Client: The target is a DUF6894 domain-containing protein from Alphaproteobacteria: MARFFIDLHDGANFVRDGVGFDLADEADVRAKLVRIMAKIAQGLMPGPDRQDYLAVVRNDRREVILRAHLSLDIERVETP

The starting antibody Fv is: VH: EVTLKESGPALVKPTQTLTLTCTFSGFSMSDPNEVVGWIRQPPGKALEWLANIQDDDQKFYNPSLKNRLTISKDTSKNQVVLTMTNMDPVDTATYYCARLRSASLEVWGQGTMVTVSS VL: DIQMTQSPSSLSASVGDRVTITCLASEDINGSLAWYQQKPGKAPKLLIYAASTLQSGVPSRFSGSGSGTDYTLTISSLQPEDFATYYCQQYDLTTFTFGGGTKVEIK

Folding the sequences together gives this model.
Amino acid sequence: MARFFIDLHDGANFVRDGVGFDLADEADVRAKLVRIMAKIAQGLMPGPDRQDYLAVVRNDRREVILRAHLSLDIERVETP
Amino acid sequence: EVTLKESGPALVKPTQTLTLTCTFSGFSMSDPNEVVGWIRQPPGKALEWLANIQDDDQKFYNPSLKNRLTISKDTSKNQVVLTMTNMDPVDTATYYCARLRSASLEVWGQGTMVTVSS
Amino acid sequence: DIQMTQSPSSLSASVGDRVTITCLASEDINGSLAWYQQKPGKAPKLLIYAASTLQSGVPSRFSGSGSGTDYTLTISSLQPEDFATYYCQQYDLTTFTFGGGTKVEIK
Repeated sequence: MARFFIDLHDGANFVRDGVGFDLADEADVRAKLVRIMAKIAQGLMPGPDRQDYLAVVRNDRREVILRAHLSLDIERVETP
Repeated sequence: EVTLKESGPALVKPTQTLTLTCTFSGFSMSDPNEVVGWIRQPPGKALEWLANIQDDDQKFYNPSLKNRLTISKDTSKNQVVLTMTNMDPVDTATYYCARLRSASLEVWGQGTMVTVSS
Repeated sequence: DIQMTQSPSSLSASVGDRVTITCLASEDINGSLAWYQQKPGKAPKLLIYAASTLQSGVPSRFSGSGSGTDYTLTISSLQPEDFATYYCQQYDLTTFTFGGGTKVEIK
């Protein structure tokens, strides 16, 4: 097990993970990131046409090892 | 060795504000990735999380109690303070502070009993 | 907010029995679950974190398992010192929720 910290950015808000997660390896970290992003997607509400979320993974040496980005971009398609 | 100890009044009247202090040793809130939290337990009932504060001063509150809680820290004194407004007899409980590690409550204080009555 | 439903609320068992306690989360908590033991008049003690990882110094008769919404604490051979109340706790982001507790009484 190693400790990883997963910080979240949602454009206007930043949530720094001070507690961390004990995970076995990078594959487990990737699985955790996918589930976090899936929960964010399930909770999306109507709002701006562009919504961005960034997860940043730090190890216990404060090194960034992974980033995950989720975005929604609603584009109006103009017709002639 | 990490230790935490809660201090504050044993008796509070309804509507008054409760202020509790957690004094700890063995770590500092100047250290990265340190988190101290507060939990309460009414007599004979389950544990209830109240609030966390991180080394970078970010704060998290139980949503059902957020309007009544304020958490703060004094890093130089190794203290974390919880304030809870508008106390009611249902808030009678043992209040604990704890150090979080790996998203869990690793080390707990002994707790302090707070009774709310007229 | 994530609700934790813990069962049973109490049980009685004999020394040497296998004891199983269950926690159900109202949504997927992705293994972000801890188990605590609390003896009367004492603060809770961390037993297991990350659903299945034993805290240092915890006897190997304690084990945790589960994923998604369903989690289990098992005591493989109950000992007299295991008389206590057990709590699960989720920590899947920035909020924490405890289960209602399970009181284990030894016959």

Consultant: Every structure and binding outcome here comes from computation rather than experiment.

Client: Numbering sequentially along each chain, does light Asn30 to Asp improve binding?

Consultant: The starting Fv has no reliable placement, so Asn30's contacts are unknown. But yes, predicted binding improves greatly, and this mutant becomes the parent sequence. Asp30, in CDR-L1, forms salt bridges with target Lys32 and Arg35, and its backbone hydrogen-bonds to Lys32. Negative charge probably anchors the loop against this basic helix.

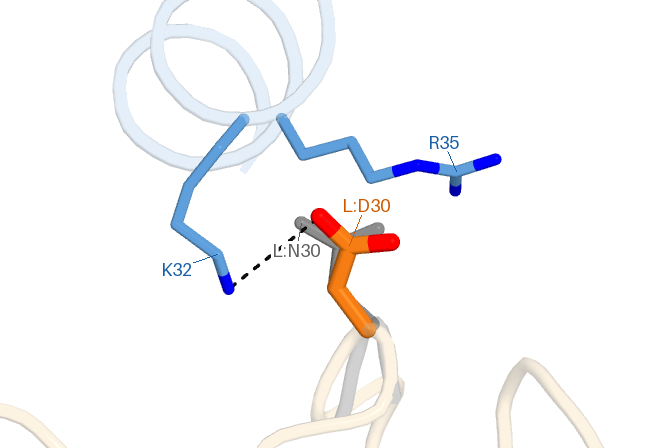
Light Asn30 to Asp, with the old side chain gray, the new one orange, and target Lys32 and Arg35 blue. Only one of the repeated predictions is pictured each time, with dashes for its possible hydrogen bonds; the discussion ignores those that don't recur across predictions.

Client: Heavy Arg101, in CDR-H3, lies against the similarly charged target Arg3. Is the Arg101 to Tyr mutant a tighter or looser binder?

Consultant: Much looser, by prediction, so the parent sequence stays. The mutant finds no dependable binding position. Relieving repulsion ought to help, so the contacts don't explain this.

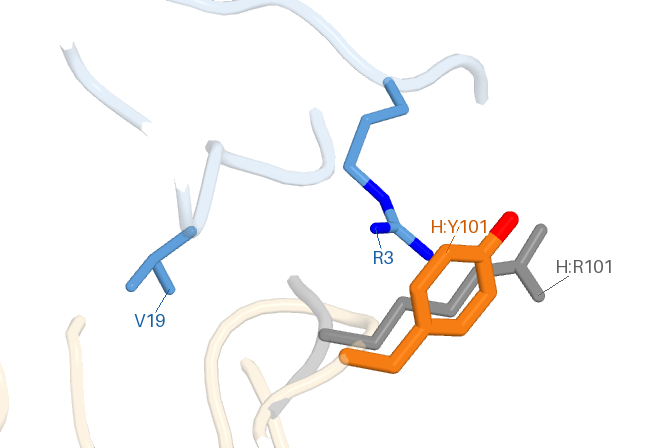
Heavy Arg101 to Tyr, with target Arg3 and Val19.

Client: Light Ser32, in CDR-L1, touches target Phe21 and hydrogen-bonds to target Lys32. Does Ser32 to Ala reduce binding?

Consultant: Yes, predicted binding drops sharply, and serine stays. The Fv no longer docks convincingly, suggesting that the hydroxyl helps seat this loop.

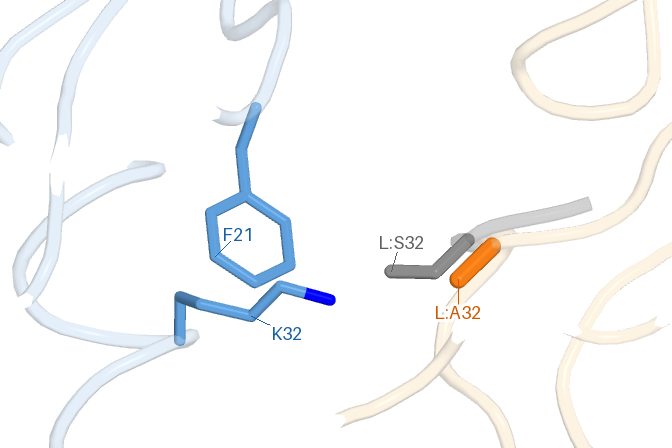
Light Ser32 to Ala, with target Phe21 and Lys32.

Client: Does heavy Arg101 to Tyr improve binding when paired with light Thr53 to Asn? Arg101 meets target Arg3, while Thr53, in CDR-L2, grazes target Met1.

Consultant: No, the pair is predicted to be roughly neutral and is not kept. Tyr101 rests against Arg3, and Asn53 against Met1. Light Glu27 gains a salt bridge to target Lys39, but light Asp28 and Asp30 lose backbone hydrogen bonds, and heavy Pro32 eases off target Arg62. Asn53 apparently makes Tyr101 tolerable, though the contacts don't show how.

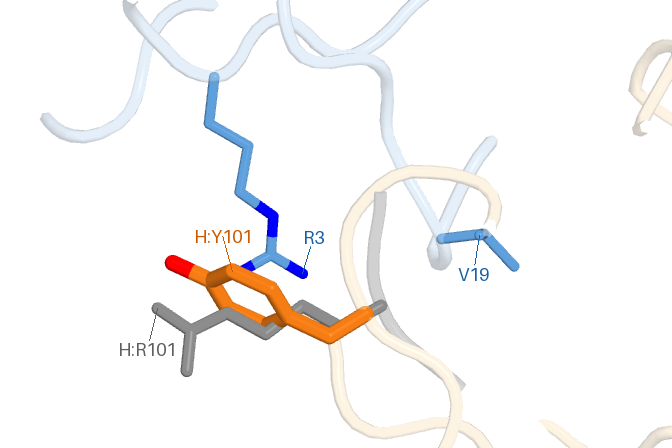
Heavy Arg101 to Tyr in the double mutant, with target Arg3 and Val19.

Client: Now take heavy Arg101 to Tyr, light Thr53 to Asn and light Ile29 to Leu. Ile29, in CDR-L1, only brushes target Lys32 and Lys39. Tighter or looser?

Consultant: Tighter in the prediction, and all three substitutions enter the parent sequence. Tyr101 again meets target Arg3, and the light Glu27 salt bridge again appears as those backbone bonds go. Only Leu29 distinguishes this from the previous mutant, yet it merely skims Lys32, so it may act through loop shape.

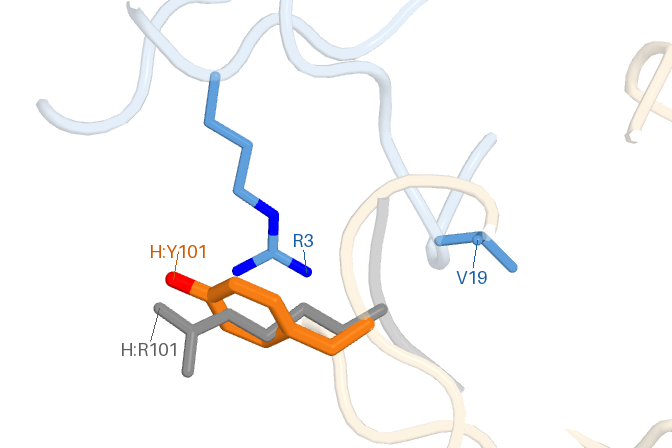
Heavy Arg101 to Tyr in the triple mutant, with target Arg3 and Val19.

Client: Light Tyr91, in CDR-L3, hydrogen-bonds to target Asp17 and nestles against Val19 and Phe21. Does Tyr91 to His reduce binding?

Consultant: Yes, modelled binding is far weaker, so tyrosine stays. Histidine keeps Phe21 and bonds to the target's Gly20 backbone, but gives up Asp17 and Val19. It is probably too short to cover the hydrophobic patch and also reach the aspartate.

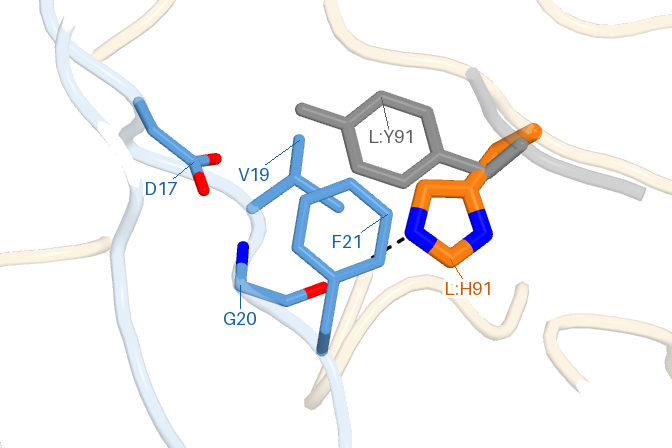
Light Tyr91 to His, with target Asp17, Val19, Gly20 and Phe21.

Client: Heavy Tyr101 leans on target Arg3, and light Asp30 pairs with target Lys32 and Arg35. Does Tyr101 to Ser with Asp30 to Tyr improve binding?

Consultant: No, predicted binding worsens, and neither is kept. Ser101 hydrogen-bonds to Arg3. Tyr30 touches target Ala31 and Arg35 without salt bridges, and light Asp28 loses its own bridge to Arg35. Lost charge pairing is a plausible cause, but this mutant cannot separate the substitutions.

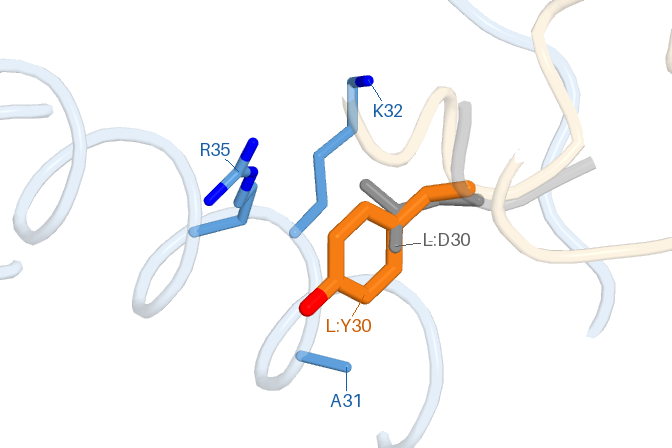
Light Asp30 to Tyr, with target Ala31, Lys32 and Arg35.

Client: Heavy Pro32, in CDR-H1, hardly reaches target Arg16 and Arg62, and light Asn53 just grazes target Met1. Is Pro32 to Tyr with Asn53 to Thr tighter or looser?

Consultant: It is predicted to be far looser, so the parent sequence stands. Tyr32 hydrogen-bonds to target Arg58 and lies along Arg62, which doesn't explain the loss. The mutant does reunite light Thr53 with heavy Tyr101, a combination that fares badly earlier and may be responsible.

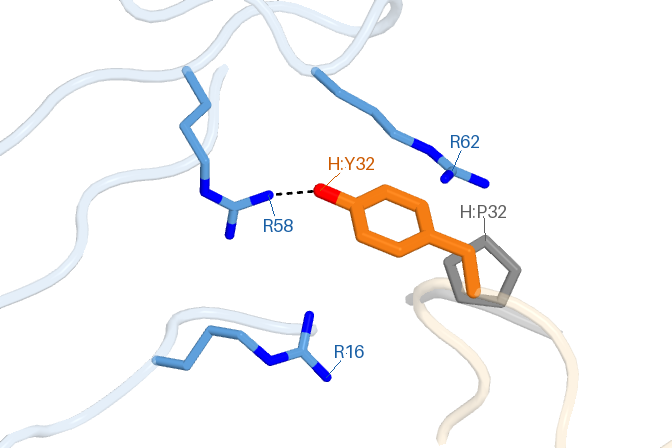
Heavy Pro32 to Tyr, with target Arg16, Arg58 and Arg62.

Client: Does heavy Pro32 to Tyr reduce binding alongside light Phe96 to Val? Phe96, in CDR-L3, sits against target Val19.

Consultant: No, it increases predicted binding, and both join the parent sequence. Tyr32 again engages target Arg58 and Arg62, while Val96 makes no lasting contact. Heavy Asn33 now meets target Gly18, and heavy Tyr101 hydrogen-bonds to target Arg3. The heavy loops may settle more snugly, but neither substitution can take sole credit.

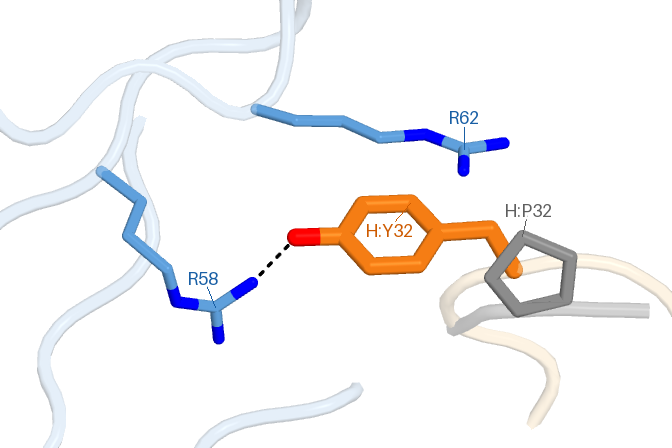
Heavy Pro32 to Tyr, with target Arg58 and Arg62.

Client: Does heavy Ser104 to Leu with light Tyr91 to Leu improve binding? Ser104, in CDR-H3, has no persistent contact, whereas Tyr91 holds target Asp17, Val19 and Phe21.

Consultant: No, computed binding is much worse, and both are dropped. No trustworthy placement emerges. Losing tyrosine's ring and hydroxyl would fit the histidine result, although extra bulk at heavy 104 could contribute.

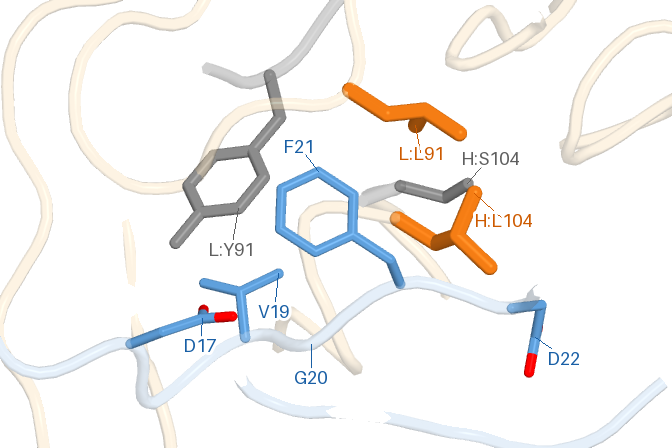
Light Tyr91 to Leu and heavy Ser104 to Leu, overlaid on the parent's pose, with target Asp17, Val19, Gly20, Phe21 and Asp22.

Client: Heavy Tyr32 bonds to target Arg58 and rests on Arg62. Is Tyr32 to Arg tighter or looser?

Consultant: Neither; predicted affinity roughly matches the parent sequence, which keeps tyrosine. Arg32 still lies against Arg62, despite bringing positive charge near target Arg16, Arg58 and Arg62, and heavy Tyr101 loses its hydrogen bond. The bond to Arg58 thus seems dispensable, and packing may matter more here than charge.

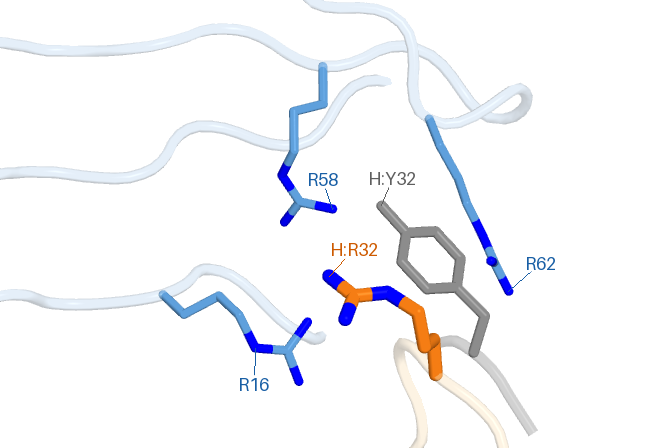
Heavy Tyr32 to Arg, with target Arg16, Arg58 and Arg62.

Client: Light Ala50, in CDR-L2, lightly touches target Met1 and Asp22. Does Ala50 to Asn reduce binding?

Consultant: Yes, it reduces predicted binding, so alanine stays. Asn50 hydrogen-bonds to the Asp22 backbone, and light Ser32 bonds to target Lys32, but light Leu93 leaves target Ile6. The larger side chain may shift the light chain at the expense of hydrophobic packing.

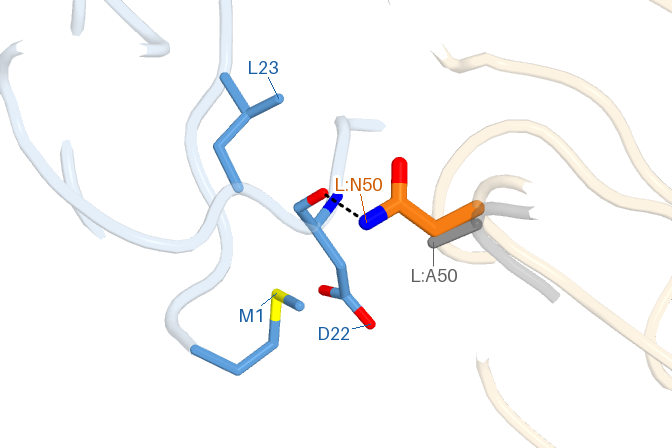
Light Ala50 to Asn, with target Met1, Asp22 and Leu23.

Client: Heavy Ser102, in CDR-H3, pairs backbone to backbone with target Val19 and hydrogen-bonds to Asp22. Does Ser102 to Asp improve binding?

Consultant: No, modelled binding is worse, and serine remains. Asp102 keeps the backbone pairing and forms a salt bridge with target Arg3, but sits near the negative Asp22, while heavy Tyr101 loses its bond to Arg3. Repulsion and lost hydrogen bonds probably outweigh the new bridge.

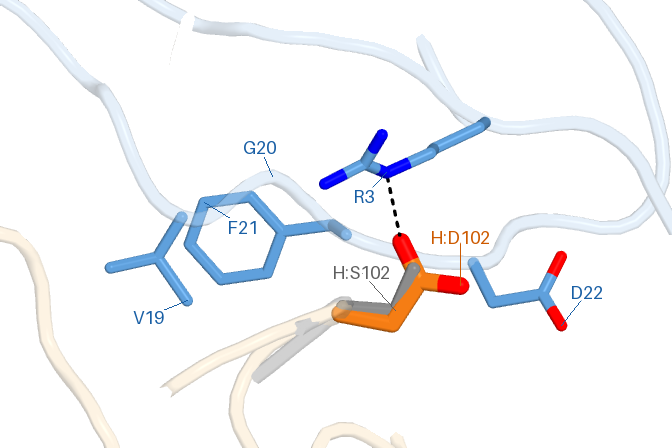
Heavy Ser102 to Asp, with target Arg3, Val19, Gly20, Phe21 and Asp22.

Client: Light Asp30 still bridges to target Lys32 and Arg35. Is Asp30 to Tyr alone tighter or looser?

Consultant: Looser, by prediction, so aspartate stays. Tyr30 lies across target Ala31, Lys32 and Arg35, but the salt bridges vanish and light Asp28 loses its packing against Arg35. An aromatic ring apparently cannot replace the charge.

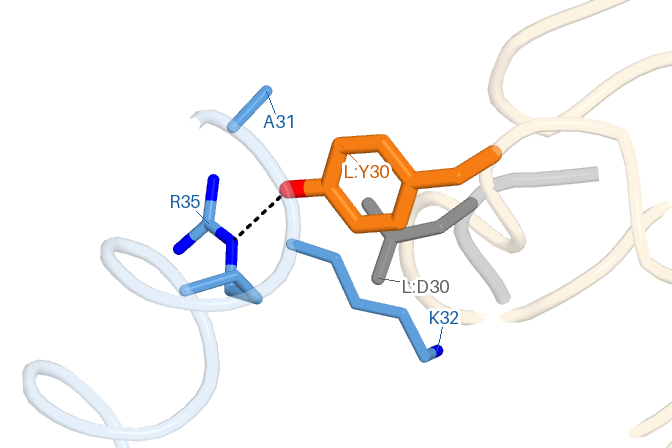
Light Asp30 to Tyr, with target Ala31, Lys32 and Arg35.

Client: Does light Asp30 to Tyr reduce binding when combined with light Asn53 to Gln? Asp30 has those same bridges, and Asn53 scarcely meets target Met1.

Consultant: Yes, predicted binding falls, and neither is kept. Gln53 makes fuller contact with Met1, and Tyr30 rests on target Lys32 and Arg35. The missing salt bridges are again the likely cause.

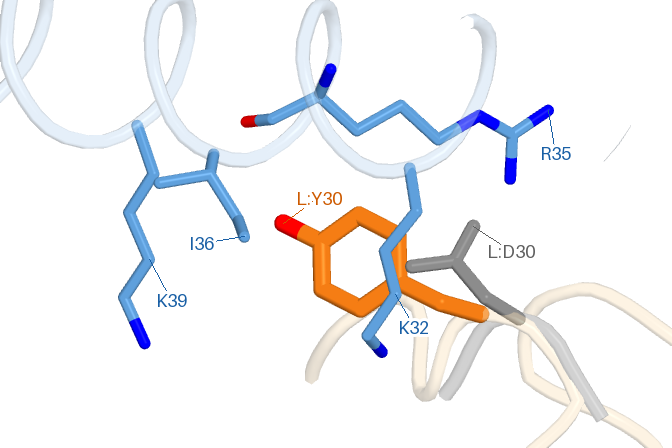
Light Asp30 to Tyr, with target Lys32, Arg35, Ile36 and Lys39.

Client: Which design is best overall?

Consultant: It carries heavy Pro32 to Tyr and Arg101 to Tyr, with light Ile29 to Leu, Asn30 to Asp, Thr53 to Asn and Phe96 to Val. Its interface is confidently modelled, and it is predicted to bind far better than the start: VH: EVTLKESGPALVKPTQTLTLTCTFSGFSMSDYNEVVGWIRQPPGKALEWLANIQDDDQKFYNPSLKNRLTISKDTSKNQVVLTMTNMDPVDTATYYCARLYSASLEVWGQGTMVTVSS VL: DIQMTQSPSSLSASVGDRVTITCLASEDLDGSLAWYQQKPGKAPKLLIYAASNLQSGVPSRFSGSGSGTDYTLTISSLQPEDFATYYCQQYDLTTVTFGGGTKVEIK

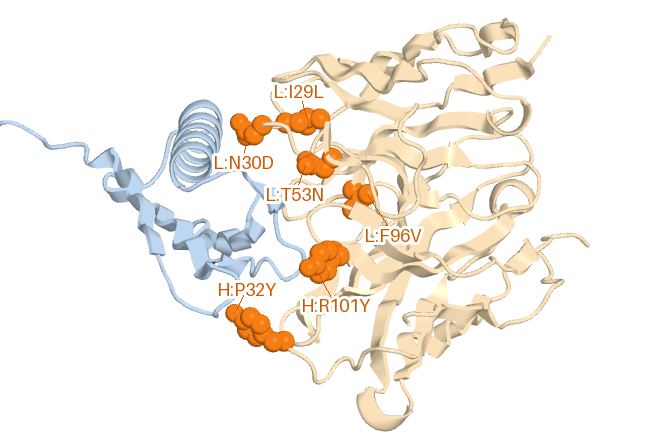
The final complex, with the target pale blue, the binder pale orange, and side chains that differ from the start as orange spheres.

Client: What does this target want from a binder?

Consultant: The predictions favor an acidic CDR-L1 facing the target's basic helix: light Asp30 at Lys32 and Arg35, supported by light Asp28 at Arg35 and light Glu27 at Lys39. Around target Asp17, Val19 and Phe21, they favor tyrosine at light 91, with light Ser32 and Leu93 alongside. Heavy Ser102 and Ala103 pair with the backbone of target Val19 and Gly20. Heavy Asp55 and Asp56 bridge to target Arg16, though no mutant tests them.

Some preferences depend on company. Heavy Tyr101 is favored with light Asn53 and Leu29, and heavy Tyr32 with light Val96, although arginine serves about as well at heavy 32.

The predictions argue against losing the charge at light 30, the hydroxyl at light 32 or the tyrosine at light 91. They also disfavor asparagine at light 50, an acid at heavy 102 beside target Asp22, and heavy Tyr101 combined with light Thr53.